# Designing a minibinder for a Thermoprotei protein

The target is a polymerase/histidinol phosphatase N-terminal domain-containing protein from Thermoprotei.

Target sequence: MGSYDLHIHTLFSDGTMSVEDVLKKAKHIGLSGISITDHDTLDGSLKALSIQGDYGVLVIPGIEVSTRYGHILVYGLTELKYSSVNELIDVVRENDGLLAIAHPYGKFAFFKYPIVDMTDLLKKMDAIECYNGKTFHSSNVKAKQLAIKLGKPCIGGSDAHIIEEVGSVVTLINEDIGTVDDFISAVRKGNTRVSGYRSLLSILSSMVIRRIRCF

Starting binder: MRKLTEKEKKELMENIKKILAEHNGRELPDDFDITAILDEMQKNPDYDPEDVAEKIADAIKKKLK

In silico complex, binder last:
């Protein structure tokens, strides 16, 4: 059984840590793998891929894509080019990538539309982020309920923006994962569980520390 | 965001002090207190935790010099 933190931000977007520090932390706490999912860039993931051998941690290339519907996590691609949400979905599927809706009840992914209006988009997702470490517990409960309703696999991640958050929420996979393709297959089969919890006070503390550490 | 209890306000303040001291090498005075910030923000039932974090961070930045 391996543990994977699938939602991490670095200095390549709005996180406070280098890719090297993330990989060092992941090794130290015994994560089997990570995905660096910086906002709208693959650069952090490409850096992590290039140095992963020094840490013995599987790097899953990732990106958190901003859309008018909220954030979409994309895994398994090292390049991504699109002009619309529909093209994004088509490109990811054509290239055997994995699509997940990020924190569907979170602040910036808060549904502004009735869930019925979003049904076609949600059906095209491979997975739902059922627990996000930066999202309050009640919103994560709703995300889990959504995944159950849609019959979709769950993933989870820390949404770390400071190094202390790395590994606070993980996806557990109870099979041997040696490659990115193995990871994608395991998620699609629903061979995942989410582990971790963030209290309100832990989340607030991190929000404060992030703002100080960026100066 | 729900109202924090007095115990939770103290715990939040101690968590922040601990992280800054242990991981940043920065110490806040023992008399540093965020209670007034939290009390003022919590008068609005729709208060935003990001705005709370921003105000607390600003107060800390002022105090660290």
């Amino acid at each position: 059984m391996g543990s994977y933190d699938l939602h991490i931000h670095t200095l390549f977007s709005d996180g406070t840590m280098s890719v090297e520090d993330v990989l060092k932390k992941a090794k130290h706490i015994g994560l089997s793998g990570i995905s660096i999912t910086d906002h709208d860039t693959l650069d952090g993931s490409l850096k992590a891929l290039s140095i992963q051998g020094d840490y013995g941690v599987l790097v899953i290339p990732g990106i958190e894509v901003s859309t008018r519907y909220g954030h979409i996590l994309v895994y398994g691609l090292t390049e991504l080019k699109y002009s619309s949400v529909n093209e994004l979905i088509d490109v990811v599927r054509e290239n055997d990538g994995l699509l997940a809706i990020a924190h569907p009840y979170g602040k910036f992914a808060f549904f502004k539309y009735p869930i019925v209006d979003m049904t076609d988009l949600l059906k095209k997702m491979d997975a739902i982020e059922c627990y996000n470490g930066k999202t309050f517990h009640s919103s994560n409960v709703k995300a889990k309920q959504l995944a159950i309703k849609l019959g979709k696999p769950c993933i989870g991640g820390s949404d770390a923006h400071i190094i202390e958050e790395v590994g606070s929420v993980v996806t557990l996979i109870n099979e041997d994962i040696g490659t990115v393709d193995d990871f994608i297959s395991a998620v699609r089969k629903g061979n995942t569980r989410v582990s971790g919890y963030r209290s309100l006070l832990s989340i607030l503390s991190s929000m404060v520390i992030r703002r100080i550490r960026c100066f | 965001m729900r109202k924090l209890t007095e115990k939770e306000k103290k715990e939040l303040m101690e968590n922040i002090k601990k992280i800054l001291a242990e991981h940043n090498g920065r110490e806040l005075p023992d008399d540093f207190d965020i209670t007034a910030i939290l009390d003022e923000m919590q008068k609005n039932p729709d208060y935003d935790p990001e705005d709370v974090a921003e105000k607390i961070a600003d107060a800390i930045k002022k105090k660290l010099k």

Nothing here is measured: every structure and outcome is a computed prediction.

## Helix 1 and the following loop

Round 1. Where does N24L land relative to the template, our best design so far?

Result: Far below it in predicted binding. The binder's loop residue N24 hydrogen-bonds to target R213, whereas leucine only grazes I212 and R213. A greasy side chain with little to bury may suit this loop poorly.

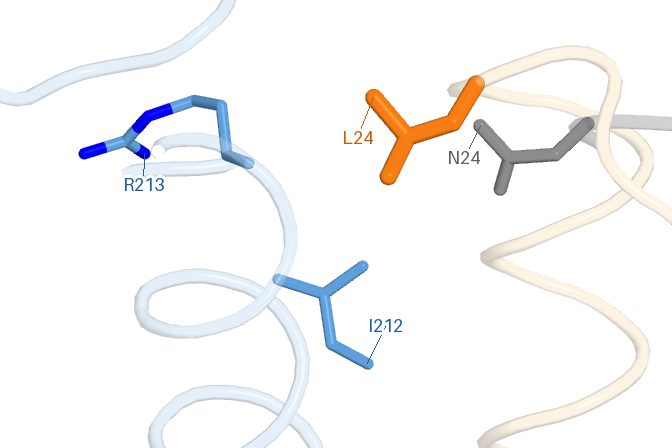
N24L beside target I212 and R213, with the old side chain gray, the new one orange and target residues blue. Throughout, dashed lines are the polar contacts of just the one model drawn; a bond that most other predictions lack is treated as absent in the text.

Round 2. Could I16V boost affinity?

Result: No, it is predicted to reduce it. In helix 1, isoleucine rests against target S205 and V208, but valine reaches only V208. The shorter side chain may fill this space less well.

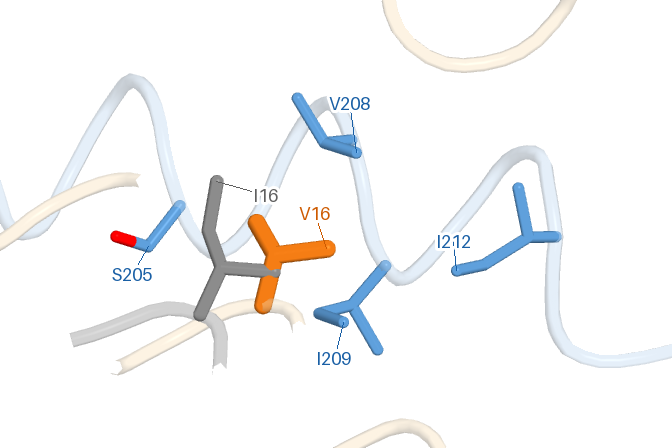
I16V with target S205, V208, I209 and I212.

Round 3. Would N24P be preferred over the template?

Result: Yes, it is predicted to bind better and becomes the template. Proline makes no lasting target contact, but binder H23 takes over the hydrogen bond to target R213. Asparagine's own bond is thus dispensable, and proline may help by stiffening the loop.

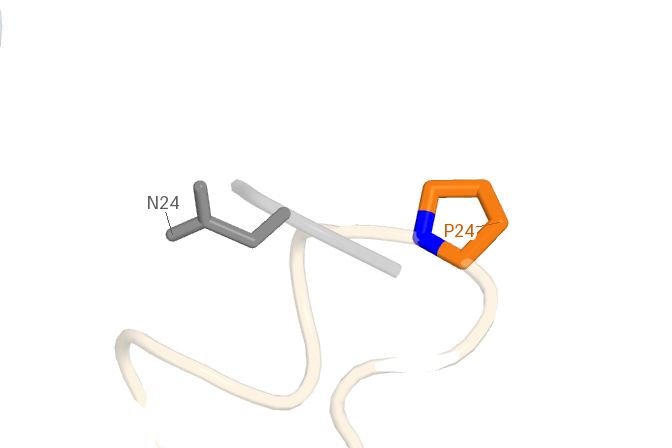
N24P, with the old binder overlaid on the new pose and no target residue close enough to draw.

## Helices 1 and 3

Round 4. Are N15D, H23Y and P49M together bad news for binding?

Result: Yes, very bad news in the prediction. D15 only brushes target S205, while Y23 keeps the hydrogen bond to R213. In helix 3, M49 extends proline's contact with target F136 to L200, I203, L204 and M207, but binder D48 loses its salt bridge to K107. The blame cannot be pinned on one mutation.

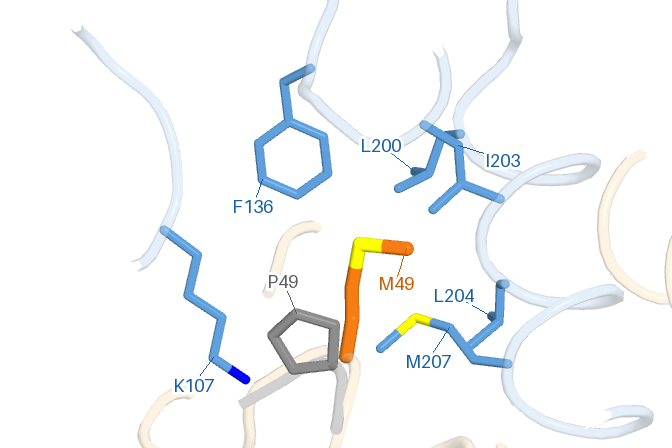
P49M with target K107, F136, L200, I203, L204 and M207.

Round 5. How do R26L, A57E and K61Y look for binding?

Result: Poor; predicted binding deteriorates sharply. In the template, loop residue R26 has no lasting contact, A57 lies against target R211, and K61 touches F215 and hydrogen-bonds to the R211 backbone. The variant cannot be placed reliably, so its contacts offer no explanation.

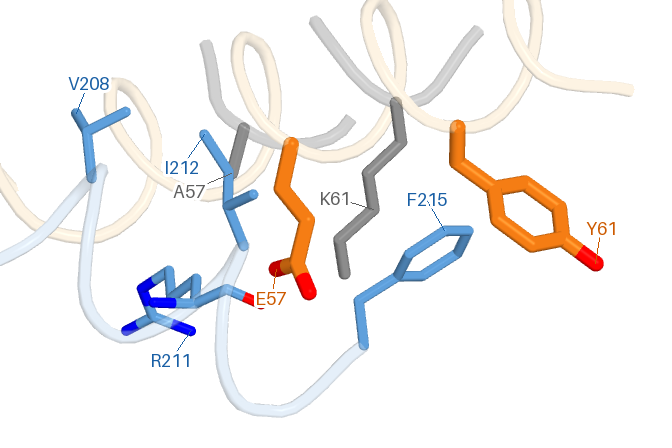
K61Y and A57E overlaid on the earlier pose, with target V208, R211, I212 and F215.

Round 6. Stronger or weaker with N15F?

Result: Weaker, by prediction. Asparagine skims the target, whereas phenylalanine settles against S205 and I209. However, binder M1, L4 and I16 lose contacts, so the bulky ring may shift helix 1.

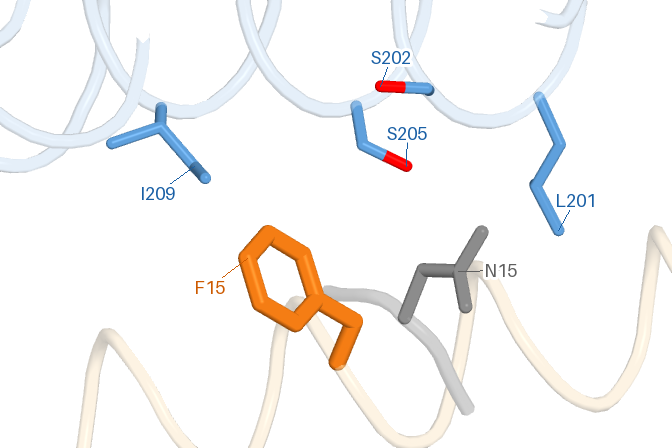
N15F with target L201, S202, S205 and I209.

Round 7. Where does the combination of I19V, A57E and K61R land?

Result: Above the template in predicted binding, and all three mutations carry forward. V19 keeps target I209 and adds I212. E57 forms a salt bridge with R211 and touches F215, while R61 stays on F215 but loses lysine's backbone hydrogen bond. Elsewhere, binder E22 pairs with target R213 and binder R26 reaches F215. Charge pairing plausibly helps, but no mutation is tested alone, and A57E also features in round 5's loss.

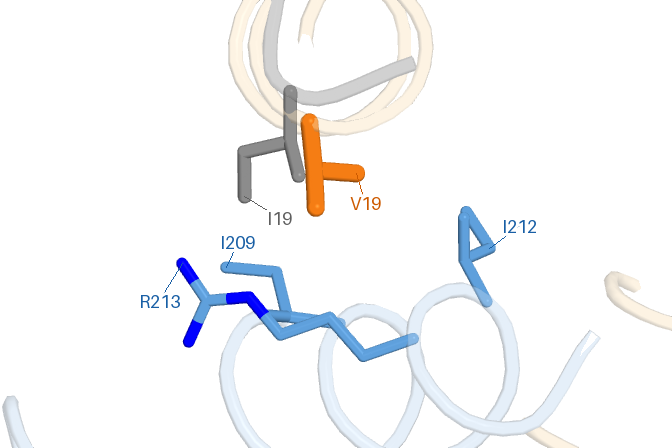
I19V with target I209, I212 and R213, the old binder overlaid on the new pose.

Round 8. Could V19W, E22R and I56L boost affinity?

Result: No, a large drop is expected. W19 adds target R213 to valine's contacts, and L56 keeps V208. R22 turns a like-charge encounter with target E164 into a salt bridge, but gives up the bridge to R213. That trade or tryptophan's bulk may be the cost.

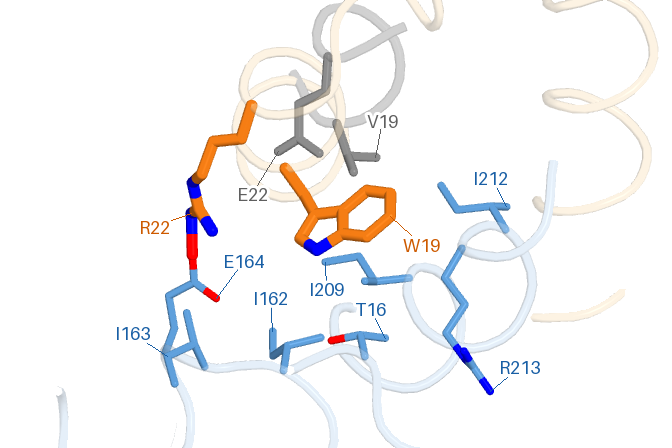
V19W and E22R with target residues including E164, I209, I212 and R213.

Round 9. Would a variant with L20M, R26I and D51W be preferred?

Result: No, the template is predicted to bind far better. There, L20 rests on target I212 and R26 on F215, while D51 has no lasting contact. With no dependable pose for the variant, the cause stays open.

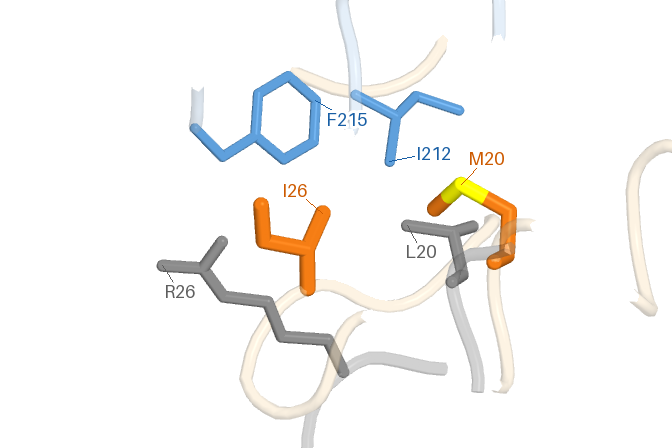
R26I and L20M overlaid on the earlier pose, with target I212 and F215.

## Around the target's R210, R211 and F215

Round 10. Are I16L, E50A and E54K bad news?

Result: Yes, predicted binding falls steeply, with no trustworthy pose. In the template, I16 touches target V208, E50 forms salt bridges with R210 and R211, and E54 lies against R211. Removing acids and adding lysine beside these arginines is a plausible cause.

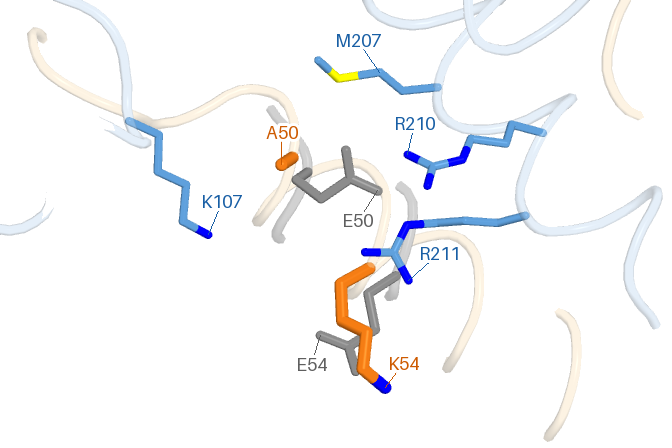
E50A and E54K with target K107, M207, R210 and R211.

Round 11. How do E8L, L20V and E50A look?

Result: Poor, with much weaker modelled binding. L8 loosens glutamate's contact with target L201, while V20 still reaches I212. A50 loses the salt bridges and only grazes M207 and R211. Suspicion again falls on position 50, though it is not isolated here.

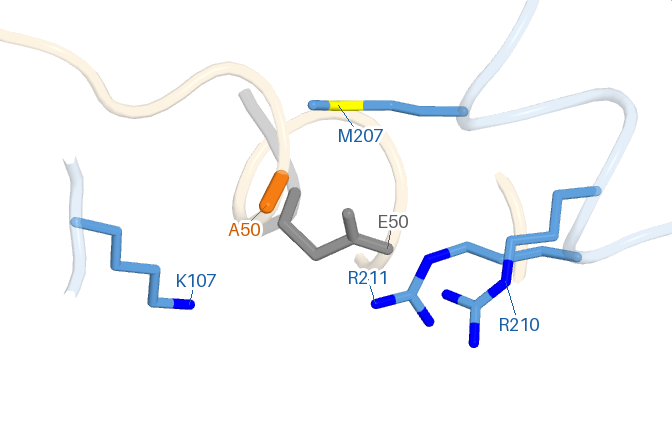
E50A with target K107, M207, R210 and R211.

Round 12. Stronger or weaker with R26E?

Result: Much weaker in the prediction, and no reliable pose emerges. Arginine lies against target F215, and its flat, positive end may suit an aromatic ring better than an acid does. It could also support the binder's own loop.

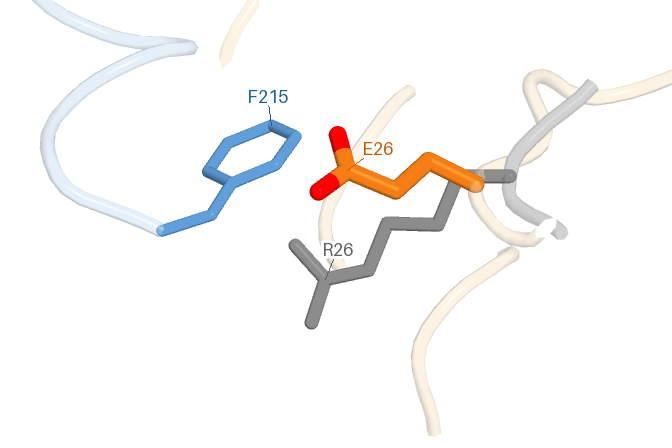
R26E overlaid on the earlier pose, with target F215.

Round 13. Where does a variant with R26L, D51I and E54N land?

Result: Far below the template in predicted binding. L26 still touches target F215, I51 stays off the target, and N54 hydrogen-bonds to R211. Binder E50, however, loses its bridge to R210. The mutations cannot be separated, but touching F215 may not be all that R26 does.

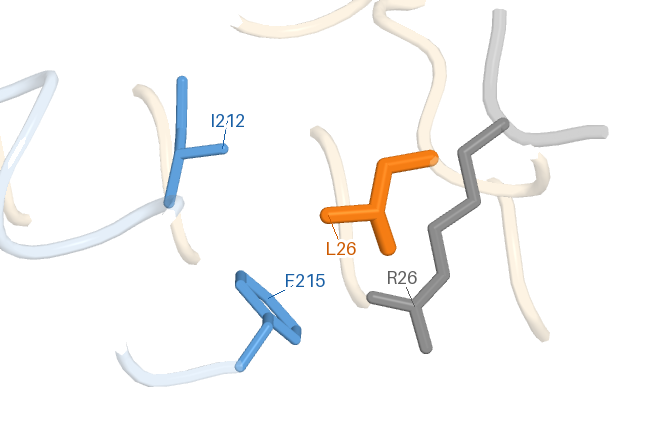
R26L with target I212 and F215, the old binder overlaid on the new pose.

Round 14. Could E50L boost affinity?

Result: No, it is predicted to reduce it greatly. Leucine keeps the contact with target M207 but cannot form salt bridges with R210 and R211. This lone mutation suggests that the charge matters, in agreement with both E50A variants.

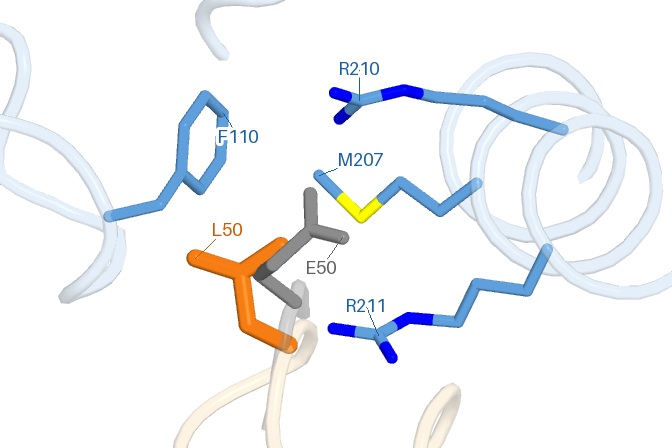
E50L with target F110, M207, R210 and R211.

Round 15. Would a variant with V19I, P49M and R61E be preferred?

Result: No, the template is expected to bind far better. Its V19 meets target I209 and I212, P49 meets F136 and M207, and R61 meets F215. The variant's placement is too uncertain to explain the loss, though P49M also appears in round 4's decline.

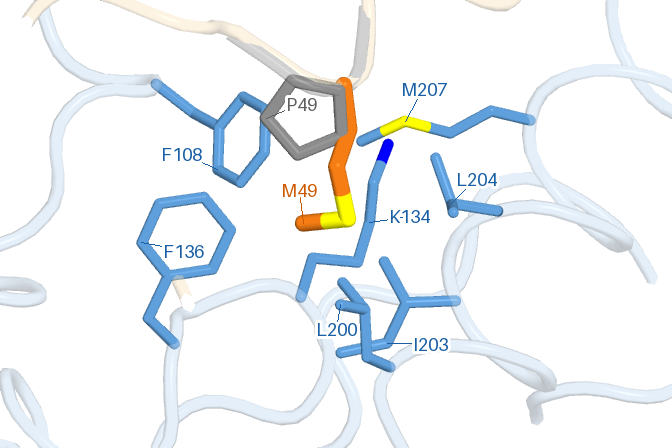
P49M with target residues including F136, L200, I203, L204 and M207.

Round 16. Is E54D bad news?

Result: Yes, predicted binding weakens. Glutamate lies against target R211, and aspartate forms a salt bridge with it. Yet binder E50 loses its bridge to R210, and binder A53 leaves V208. The shorter acid may gain its pairing at its neighbours' expense.

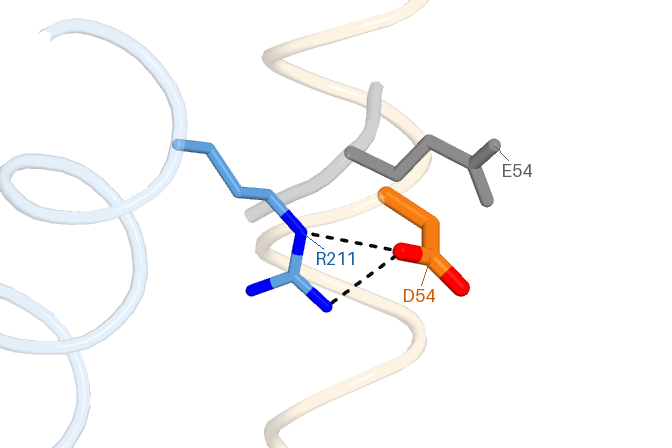
E54D with target R211.

## The binder's N-terminal loop

Round 17. How does R2M look for binding?

Result: Poor; predicted binding declines. Arginine rests on target F136 and hydrogen-bonds to S138, whereas methionine only brushes L200. Binder Y47 also leaves F136, suggesting that arginine helps hold this edge together.

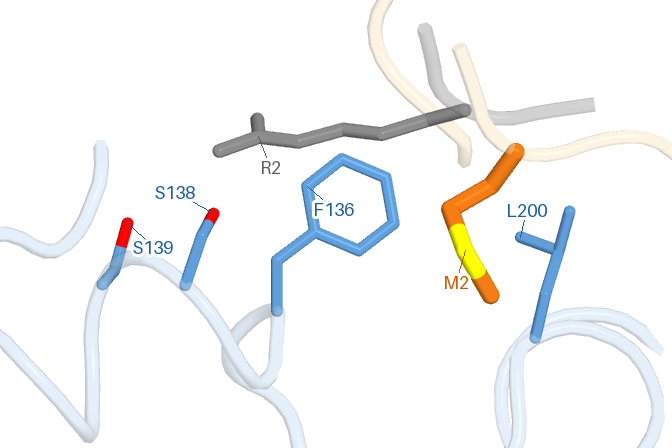
R2M with target F136, S138, S139 and L200.

## The whole interface

The best design comes from round 7 and carries I19V, N24P, A57E and K61R. It is predicted to bind far better than the start, with a confidently modelled interface.

Final binder: MRKLTEKEKKELMENIKKVLAEHPGRELPDDFDITAILDEMQKNPDYDPEDVAEKIEDAIRKKLK

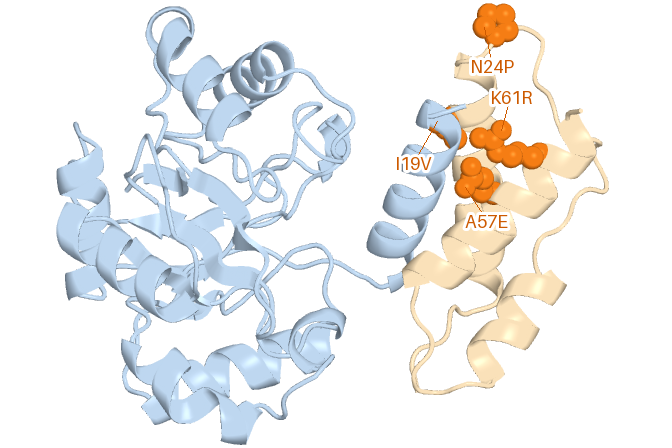
The final complex, with the target pale blue, the binder pale orange and side chains that differ from the start as orange spheres.

What does this target want? The predictions favor aliphatic side chains along its helix from L200 to I212, supplied by binder L4, L12, I16, V19, L20, V52, A53, I56 and I60. Beside target R210 and R211 they favor glutamates, most clearly at binder position 50, with support from 54 and 57. At the edges, they favor binder R2 against target F136 and R26 against F215, with proline at loop position 24.

They disfavor shortening binder I16 or E54, placing phenylalanine at 15 or leucine at 24, and removing the charge at 50. Methionine at 49 and tryptophan at 19 are also suspect, though tried only in combinations. An added contact can come with weaker predicted binding, so check what its neighbours give up.